Nanobody mutations at a PWI domain

A phenylalanine near the end of a helix, two positions before an aspartate, marked the binding site on a PWI domain-containing protein from Polarella glacialis. The binder was a 120-residue nanobody. The structures were computed, and each mutation's effect was inferred from the predicted interface rather than measured.

Target sequence: MRNLIKQVPTDKKKAFEFEIDWQCVHDHNIIEKKLRPWVKKKVTEFLGNEEQGMIEFIMRKVTAQSKPEGILAELEGFLDDEAENFTLKMWRMLIFEVLRVKAR

Starting nanobody: QVQLQESGGGSVQAGGSLRLSCVASGSTDHIAIMDWYRQAPGKQRELVAGITRYGNTRYGDFVKGRFTISRDNAKNTVYLQMDSLKPEDTAVYYCAAKVVRDDSDPVTYWGHGTQVTVSS

A model of the two together, with the target as the first chain:
Amino acid sequence: MRNLIKQVPTDKKKAFEFEIDWQCVHDHNIIEKKLRPWVKKKVTEFLGNEEQGMIEFIMRKVTAQSKPEGILAELEGFLDDEAENFTLKMWRMLIFEVLRVKAR
Amino acid sequence: QVQLQESGGGSVQAGGSLRLSCVASGSTDHIAIMDWYRQAPGKQRELVAGITRYGNTRYGDFVKGRFTISRDNAKNTVYLQMDSLKPEDTAVYYCAAKVVRDDSDPVTYWGHGTQVTVSS
């Protein structure tokens, strides 16, 4: 049994400090194949509609390899107290997908 | 390019009610969220309530069911019904419009604020 989710930090500080293998993210198209559908779903749930501008803003920040603390700070202006949970879950998904690809 | 005008503030006794209004004008078609914030002297501005264009609402923890945000999209207006008011609700209440466009970063526009005073 390989329960990869147990290897992904649940603590915000540890998750945000996790060293992302960005080459792996790029080579396996993780942002577009995994993150974008999830971000689209979560933005739609929060706003009640598929707000493409918010989705593209988030995707630009992740693609630019922005620090998660910076992404959180930007999202707090729009999502207020929902921003931390959103950003943490997004970052944990990114970590998980990198670990999953490497475990194959 | 969004202008916001708050109204409905004033003075009430503790336990009373007020209804605030915020009318948005200008380039309003990309407003994703309309919010109410408040700021008391010497304190940081804090979220009171927010509503998305599709009706999803959120409230600050201190609200505890006493306030209700609603909207009238045809009038580009959001309302804040404030019931069971307490002296600690005394503040300037600000309307904010959060604009999201495909071709630019998100922007927040602010109203001028309306004073709410709750006396014991």

Residues were numbered sequentially along each chain, not by an antibody scheme. Every mutation was in the nanobody, and each trial was compared with the parent sequence, the best design up to that point.

Trial 1 made Ala32→Pro in CDR1, where the alanine had grazed the target's Glu51. It seemed from the prediction that proline was unfavorable to binding in this parent sequence. The variant had no reliable pose, and the faint original contact did not explain why.

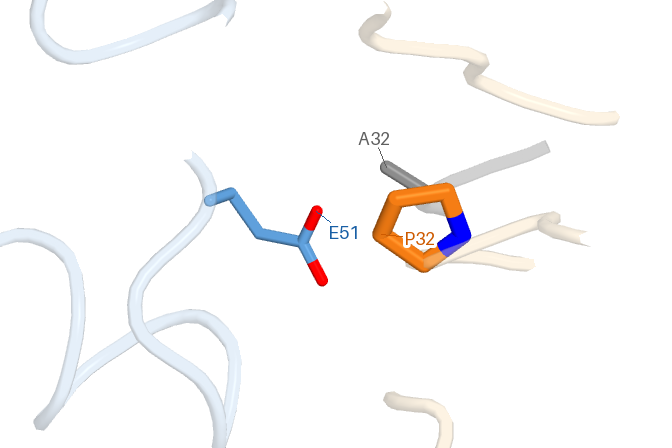
Ala32→Pro beside the target's Glu51, with the old side chain in gray, the new one in orange and target residues in blue. Dashes in these pictures mark polar contacts in a single prediction; a bond that most other predictions lack is treated as absent in the text.

Trial 2 combined Tyr54→Trp and Arg58→Gln in CDR2. The tyrosine had rested on the target's Gly48 and Asn49, hydrogen-bonding to the latter, while the arginine lay against Phe46 and formed a salt bridge with Asp80. In simulations, the variant was predicted to bind far less favorably than the parent sequence. Its placement was uncertain, and either the larger ring or the lost charge could have been responsible.

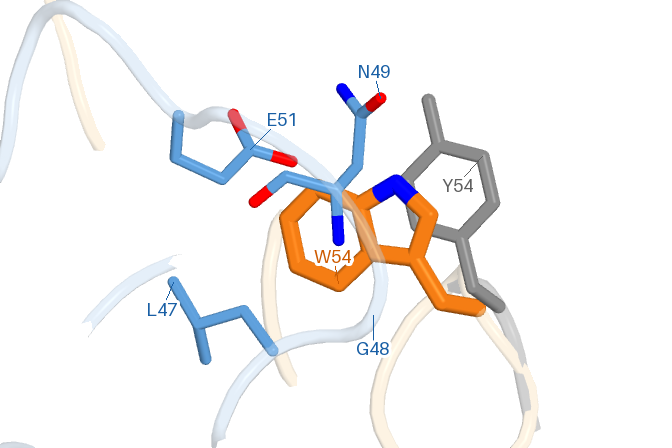
Tyr54→Trp, laid onto the earlier pose, near the target's Leu47, Gly48, Asn49 and Glu51.

Trial 3 made Lys98→Gln in CDR3. The lysine had hydrogen-bonded to the backbone of the target's Gly77, lain along Phe78 and paired with Asp80. Predicted binding was severely impaired, and no dependable pose emerged. Glutamine can donate hydrogen bonds but is shorter and neutral, which suggested that this spot needed lysine's reach or charge.

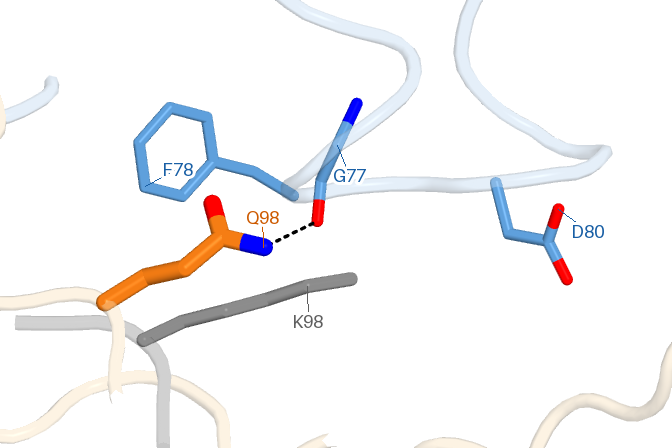
Lys98→Gln beside the target's Gly77, Phe78 and Asp80.

Trial 4 paired Arg53→His in CDR2 with Val100→Tyr in CDR3. The arginine had formed a salt bridge with the target's Glu51, and the valine had sat against Gly53, Met54 and Phe78. Together the mutations appeared unfavorable to modelled binding, and the complex was poorly defined. Histidine may have weakened the charge pairing, or tyrosine may have crowded the valine's niche.

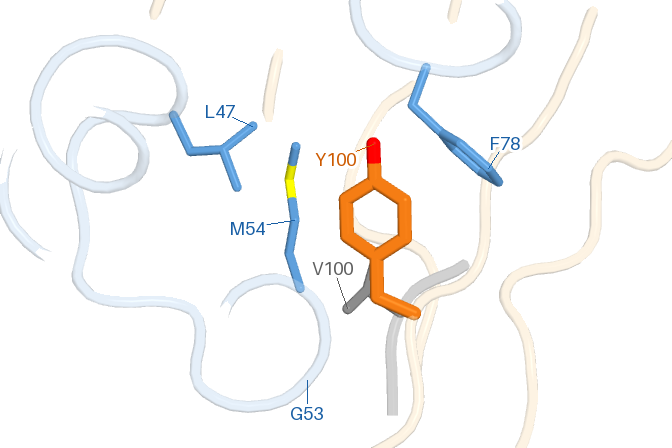
Val100→Tyr among the target's Leu47, Gly53, Met54 and Phe78.

Trial 5 combined Tyr54→Pro with Asp105→Thr in CDR3. The tyrosine had covered the target's Gly48 and Asn49, and the aspartate had touched Phe57 and paired with Arg60. The variant was predicted to bind more favorably than the parent sequence, and both mutations were kept. The new residues preserved the packing without the Asn49 hydrogen bond or the Arg60 salt bridge, and the binder's Ala32 settled against Glu51. Proline may have stiffened CDR2, or threonine may have suited the aromatic ring better.

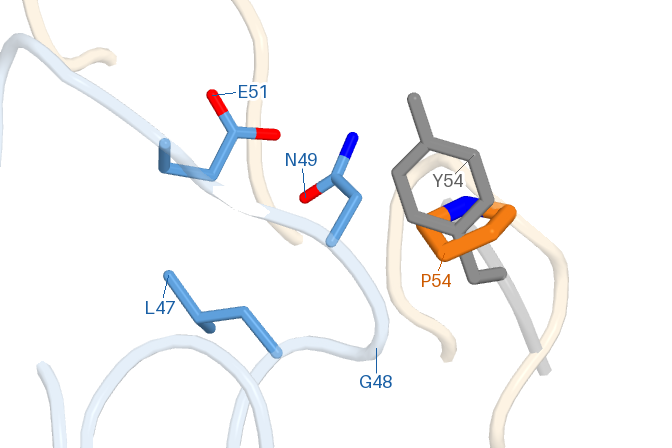
Tyr54→Pro near the target's Leu47, Gly48, Asn49 and Glu51.

Trial 6 made Ile33→Leu in CDR1, where the isoleucine had leaned on the target's Leu47. Binding-wise, the variant was predicted to be improved, and it became the parent sequence. Leucine kept that contact, while the binder's own Leu47, in the framework, met the target's Asp80. Moving the side-chain branch outward probably gave a better hydrophobic fit.

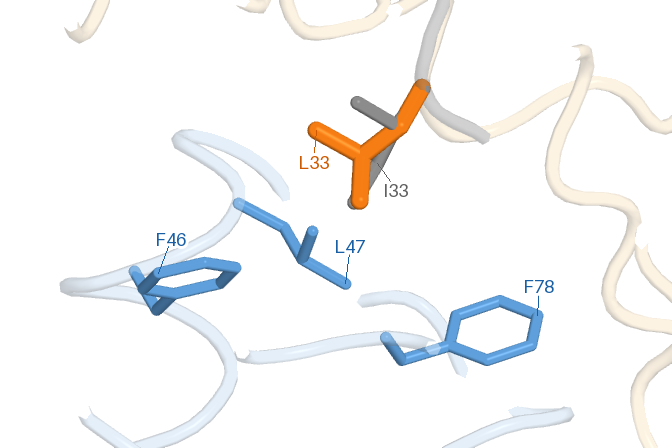
Ile33→Leu beside the target's Phe46, Leu47 and Phe78.

Trial 7 paired Pro54→Leu with Arg58→Ser. The proline had rested on the target's Gly48 and Asn49, and the arginine had engaged Phe46 and Asp80. The pair seemed strongly unfavorable to predicted binding, leaving no trustworthy pose. Serine was probably too short to replace the arginine's contacts, although the loss of proline's rigidity could also have mattered.

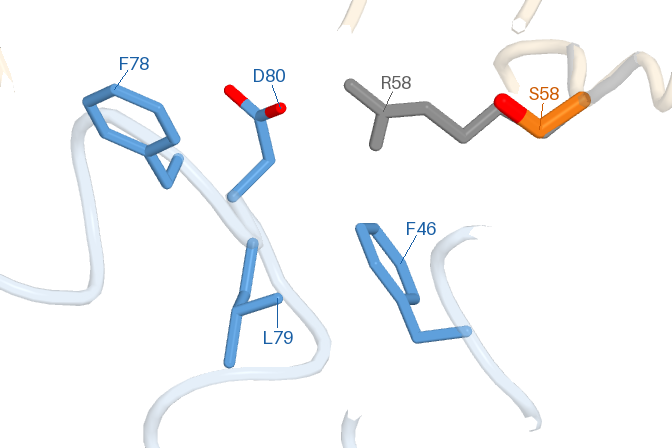
Arg58→Ser, laid onto the earlier pose, near the target's Phe46, Phe78, Leu79 and Asp80.

Trial 8 combined Asp35→Ser in CDR1 with Thr108→Val in CDR3. The aspartate had sat near the target's like-charged Asp80, and the threonine had brushed Gly77 and Phe78. From simulations of the complex, the variant was expected to bind more favorably than the parent sequence, and both mutations were carried forward. Serine made no lasting target contact, valine packed against Phe78, and the binder's Leu33 reached Phe46. Relieved repulsion, added nonpolar contact or both presumably outweighed the losses, which included the salt bridge from the binder's Arg58 to Asp80.

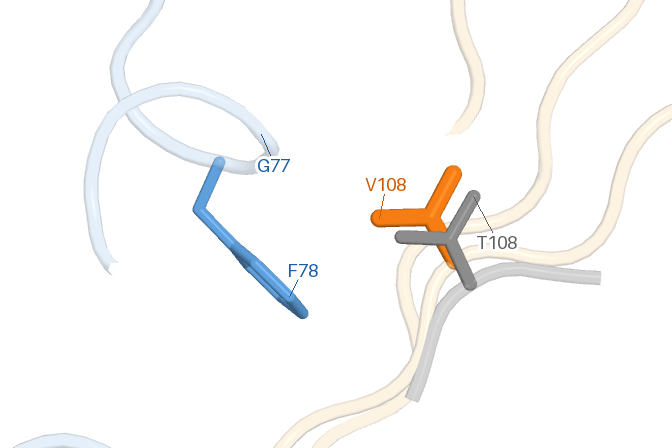
Thr108→Val beside the target's Gly77 and Phe78.

Trial 9 made Lys98→Ser and Val108→Phe. Both old residues had touched the target's Phe78, and the lysine had also bonded to Asp80 and the backbone of Gly77 and Phe78. Computed binding was greatly impaired, with no well-defined pose. Given trial 3, losing lysine could have been enough, so the phenylalanine's effect remained unknown.

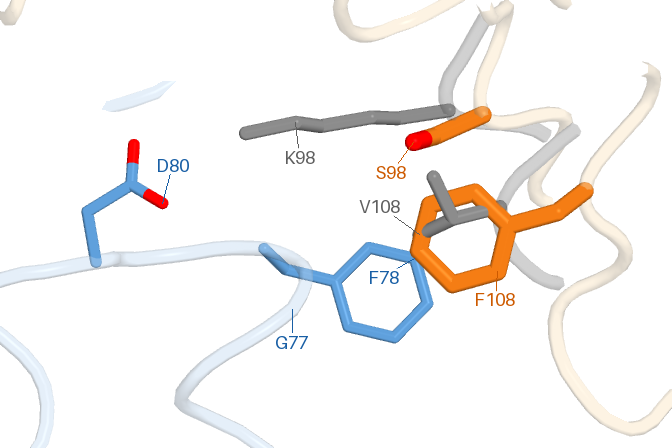
Lys98→Ser and Val108→Phe near the target's Gly77, Phe78 and Asp80.

Trial 10 made Arg58→Gly. The arginine still lay against the target's Phe46, though its salt bridge was now with Asp81. In the model, glycine seemed highly unfavorable to binding, and the nanobody could not be placed with confidence. This lone mutation suggested that a long, positive side chain mattered here, consistent with trials 2 and 7, although glycine could also have loosened the backbone.

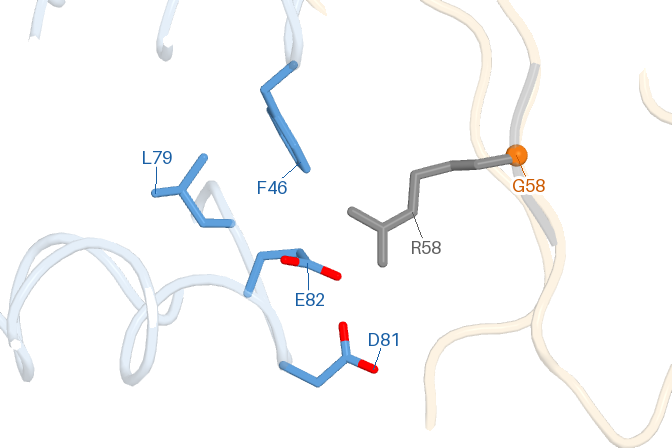
Arg58→Gly, laid onto the earlier pose, near the target's Phe46, Leu79, Asp81 and Glu82.

Trial 11 made Val100→Asn, replacing a residue nestled against the target's Gly53, Met54 and Phe78. The variant was predicted to bind less favorably than the parent sequence. Asparagine kept those neighbors and added hydrogen bonds to Glu51 and the Met54 backbone. These may not have repaid the cost of taking an amide out of water and into a largely nonpolar niche.

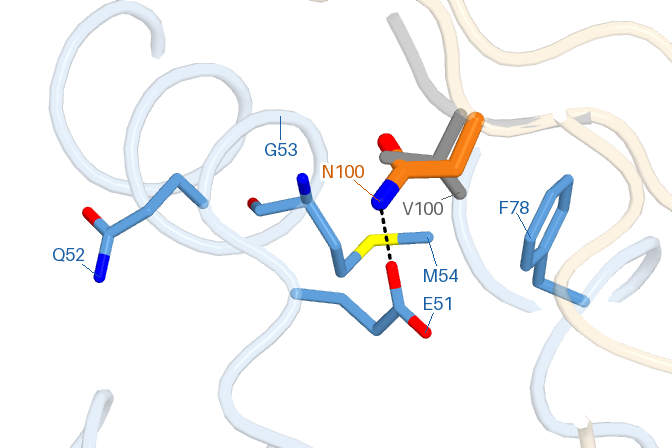
Val100→Asn among the target's Glu51, Gly53, Met54 and Phe78.

Trial 12 paired Thr52→Ile in CDR2 with Val100→Thr. The threonine had touched the target's Leu47 and hydrogen-bonded to its backbone, while the valine had contacted Gly53, Met54 and Phe78. Predicted binding was sharply impaired. Ile52 kept the packing without the hydrogen bond, and Thr100 bonded to Glu51 but left Gly53. The binder's Leu33 also lost Phe46 and Leu47, and its Arg53 lost Glu51, so one or both mutations probably disturbed the wider fit.

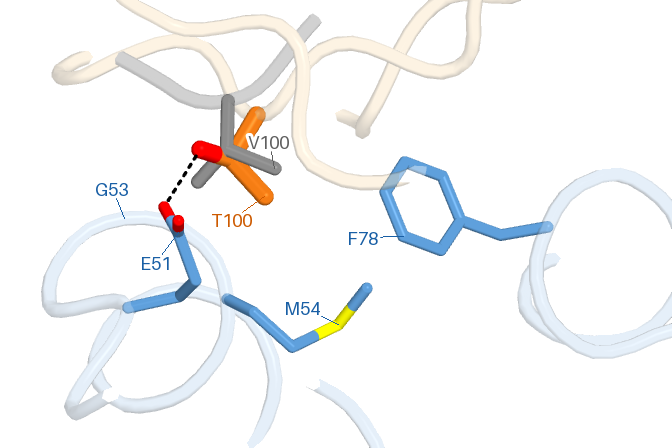
Val100→Thr among the target's Glu51, Gly53, Met54 and Phe78.

Trial 13 made Ala32→Pro on the current parent sequence, whose alanine packed against the target's Glu51. Here proline seemed favorable to predicted binding, and it was retained. It kept that contact, while the binder's His30 gained a hydrogen bond to Glu51, the Asp103 backbone bonded to Arg60, and Ser104 met Gly53. The binder's Thr52 lost its hydrogen bond, Arg53 its salt bridge and Thr105 its contact with Phe57. The contrast with trial 1 suggested that a stiffer CDR1 helped only once the surrounding residues had changed.

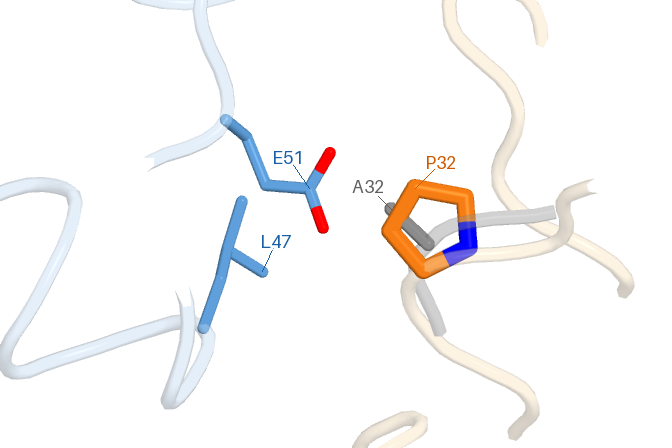
Ala32→Pro beside the target's Leu47 and Glu51.

Trial 14 made Thr52→Asn, at a position that now only packed against the target's Leu47. In simulations, the variant was predicted to bind about as favorably as the parent sequence, and it was not adopted. Asparagine kept the packing and hydrogen-bonded to the backbone of Phe46 and Leu47, while the binder's Arg58 paired with Glu82. The new bonds may simply have replaced bonds to water.

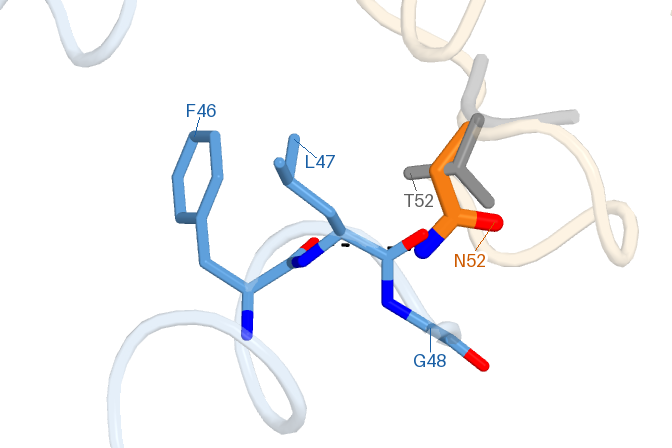
Thr52→Asn beside the target's Phe46, Leu47 and Gly48.

Trial 15 made Leu33→Arg, where the leucine had lain against the target's Phe46 and Leu47. Binding-wise, the variant was predicted to be impaired. Arginine reached Asp80 and the Phe78 backbone instead, and the binder's Arg58 gained salt bridges with Asp81 and Glu82. The added charge pairs apparently could not make up for the lost hydrophobic packing.

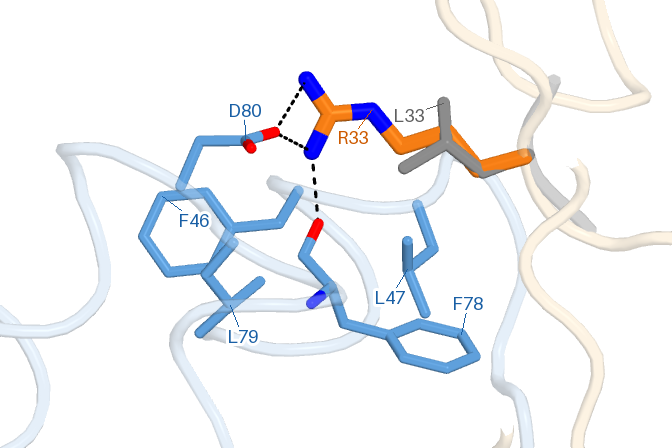
Leu33→Arg among the target's Phe46, Leu47, Phe78 and Asp80.

Trial 16 combined Lys98→Leu and Val108→Arg. Both old residues had packed against the target's Gly77 and Phe78, with the lysine also bonding to their backbone and to Asp80. The combination seemed unfavorable to modelled binding. Leucine kept only Phe78, while arginine took over the bonds to Gly77 and Asp80. The binder's Pro106 gained Met54, but its Val100 lost Met54 and Phe78. The relocated charge may have partly stood in for lysine, since this variant kept a defined pose.

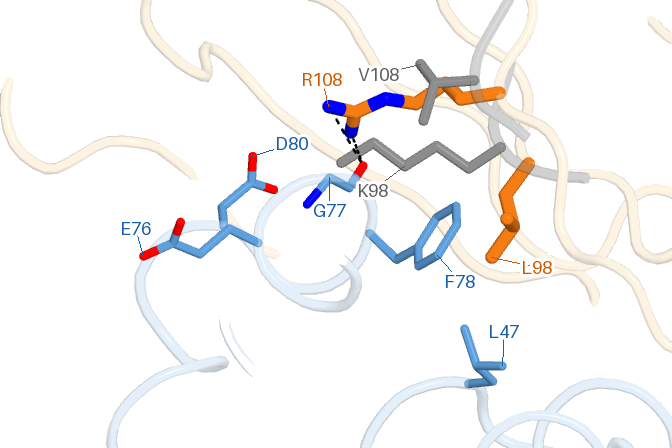
Lys98→Leu and Val108→Arg near the target's Gly77, Phe78 and Asp80.

Trial 17 made Asn56→Tyr in CDR2, where the asparagine had only skimmed the target's Gly48. The variant was expected to bind roughly as favorably as the parent sequence, which stayed in place. Tyrosine rested on Gly48, but this contact was probably too peripheral to matter.

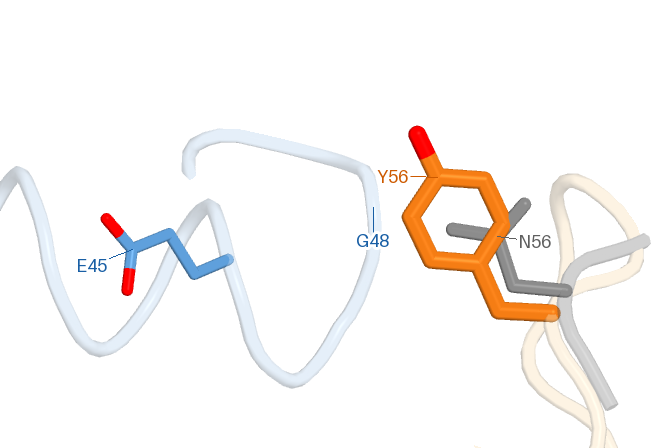
Asn56→Tyr near the target's Glu45 and Gly48.

Trial 18 paired His30→Tyr in CDR1 with Val100→Asn. The histidine had hydrogen-bonded to the target's Glu51, and the valine had touched Gly53, Met54 and Phe78. Predicted binding was essentially unchanged, and neither mutation was kept. Tyrosine both bonded to and packed against Glu51, asparagine lost Phe78, and the binder's Ser104 traded a backbone bond to Arg60 for contact with Glu56. Tyrosine may have offset the cost seen in trial 11, or the newer parent sequence may have tolerated asparagine better.

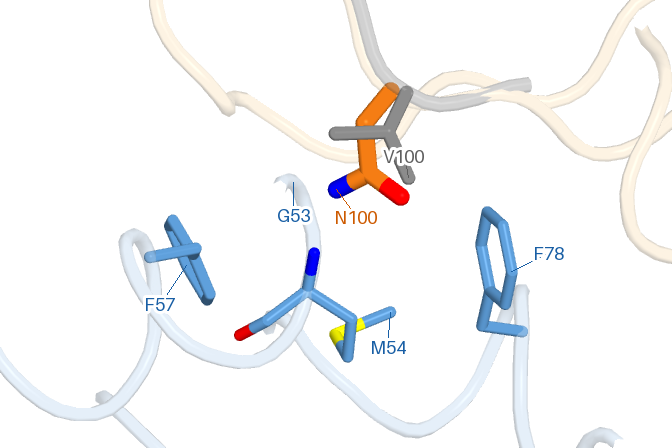
Val100→Asn among the target's Gly53, Met54, Phe57 and Phe78.

Trial 19 combined Asn56→Asp and Lys98→Trp. The asparagine had lightly touched the target's Gly48, and the lysine had engaged Gly77, Phe78 and Asp80. The pair seemed very unfavorable to predicted binding and gave no reliable pose. Losing lysine was the likelier cause, though an added negative charge near this acidic site could have contributed.

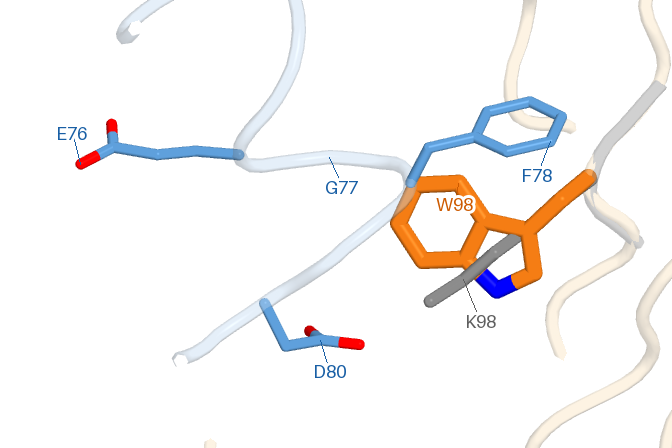
Lys98→Trp, laid onto the earlier pose, near the target's Glu76, Gly77, Phe78 and Asp80.

The best design came from trial 13 and carried Ala32→Pro, Ile33→Leu, Asp35→Ser, Tyr54→Pro, Asp105→Thr and Thr108→Val. It was predicted to bind far more favorably than the starting nanobody, with a confidently modelled interface.

Final nanobody: QVQLQESGGGSVQAGGSLRLSCVASGSTDHIPLMSWYRQAPGKQRELVAGITRPGNTRYGDFVKGRFTISRDNAKNTVYLQMDSLKPEDTAVYYCAAKVVRDDSTPVVYWGHGTQVTVSS

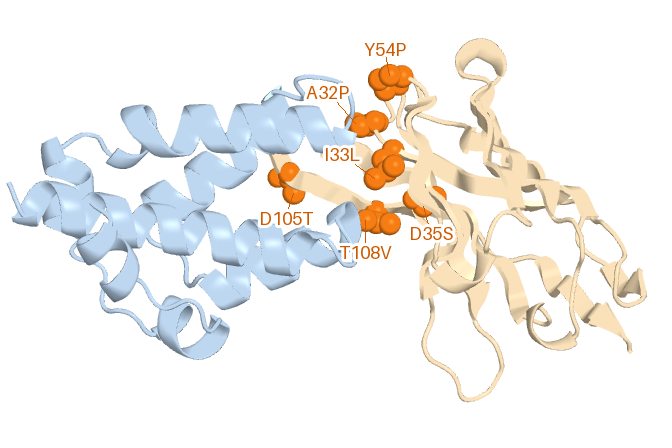
The whole final complex, with the target in pale blue, the binder in pale orange and the side chains that differ from the start as orange spheres.

Overall, the predictions favored a binder that surrounded the target's Phe78 with compact nonpolar residues (Val100, Pro106 and Val108) and met Asp80 with Lys98, supported by a hydrogen bond from framework Tyr37. They favored leucine at binder position 33 against the target's Phe46 and Leu47, and arginine at 58 against Phe46, even though its acidic partners came and went. Prolines at binder positions 32 and 54 suited the target's loop from Gly48 to Glu51, with Pro32 depending on context and Pro54 never tested alone.

The predictions argued against replacing the binder's Lys98 or Arg58 and, less firmly, against an acid at 35 near the target's Asp80. They also disfavored trading nonpolar packing at 33, and usually at 100, for extra hydrogen bonds or salt bridges.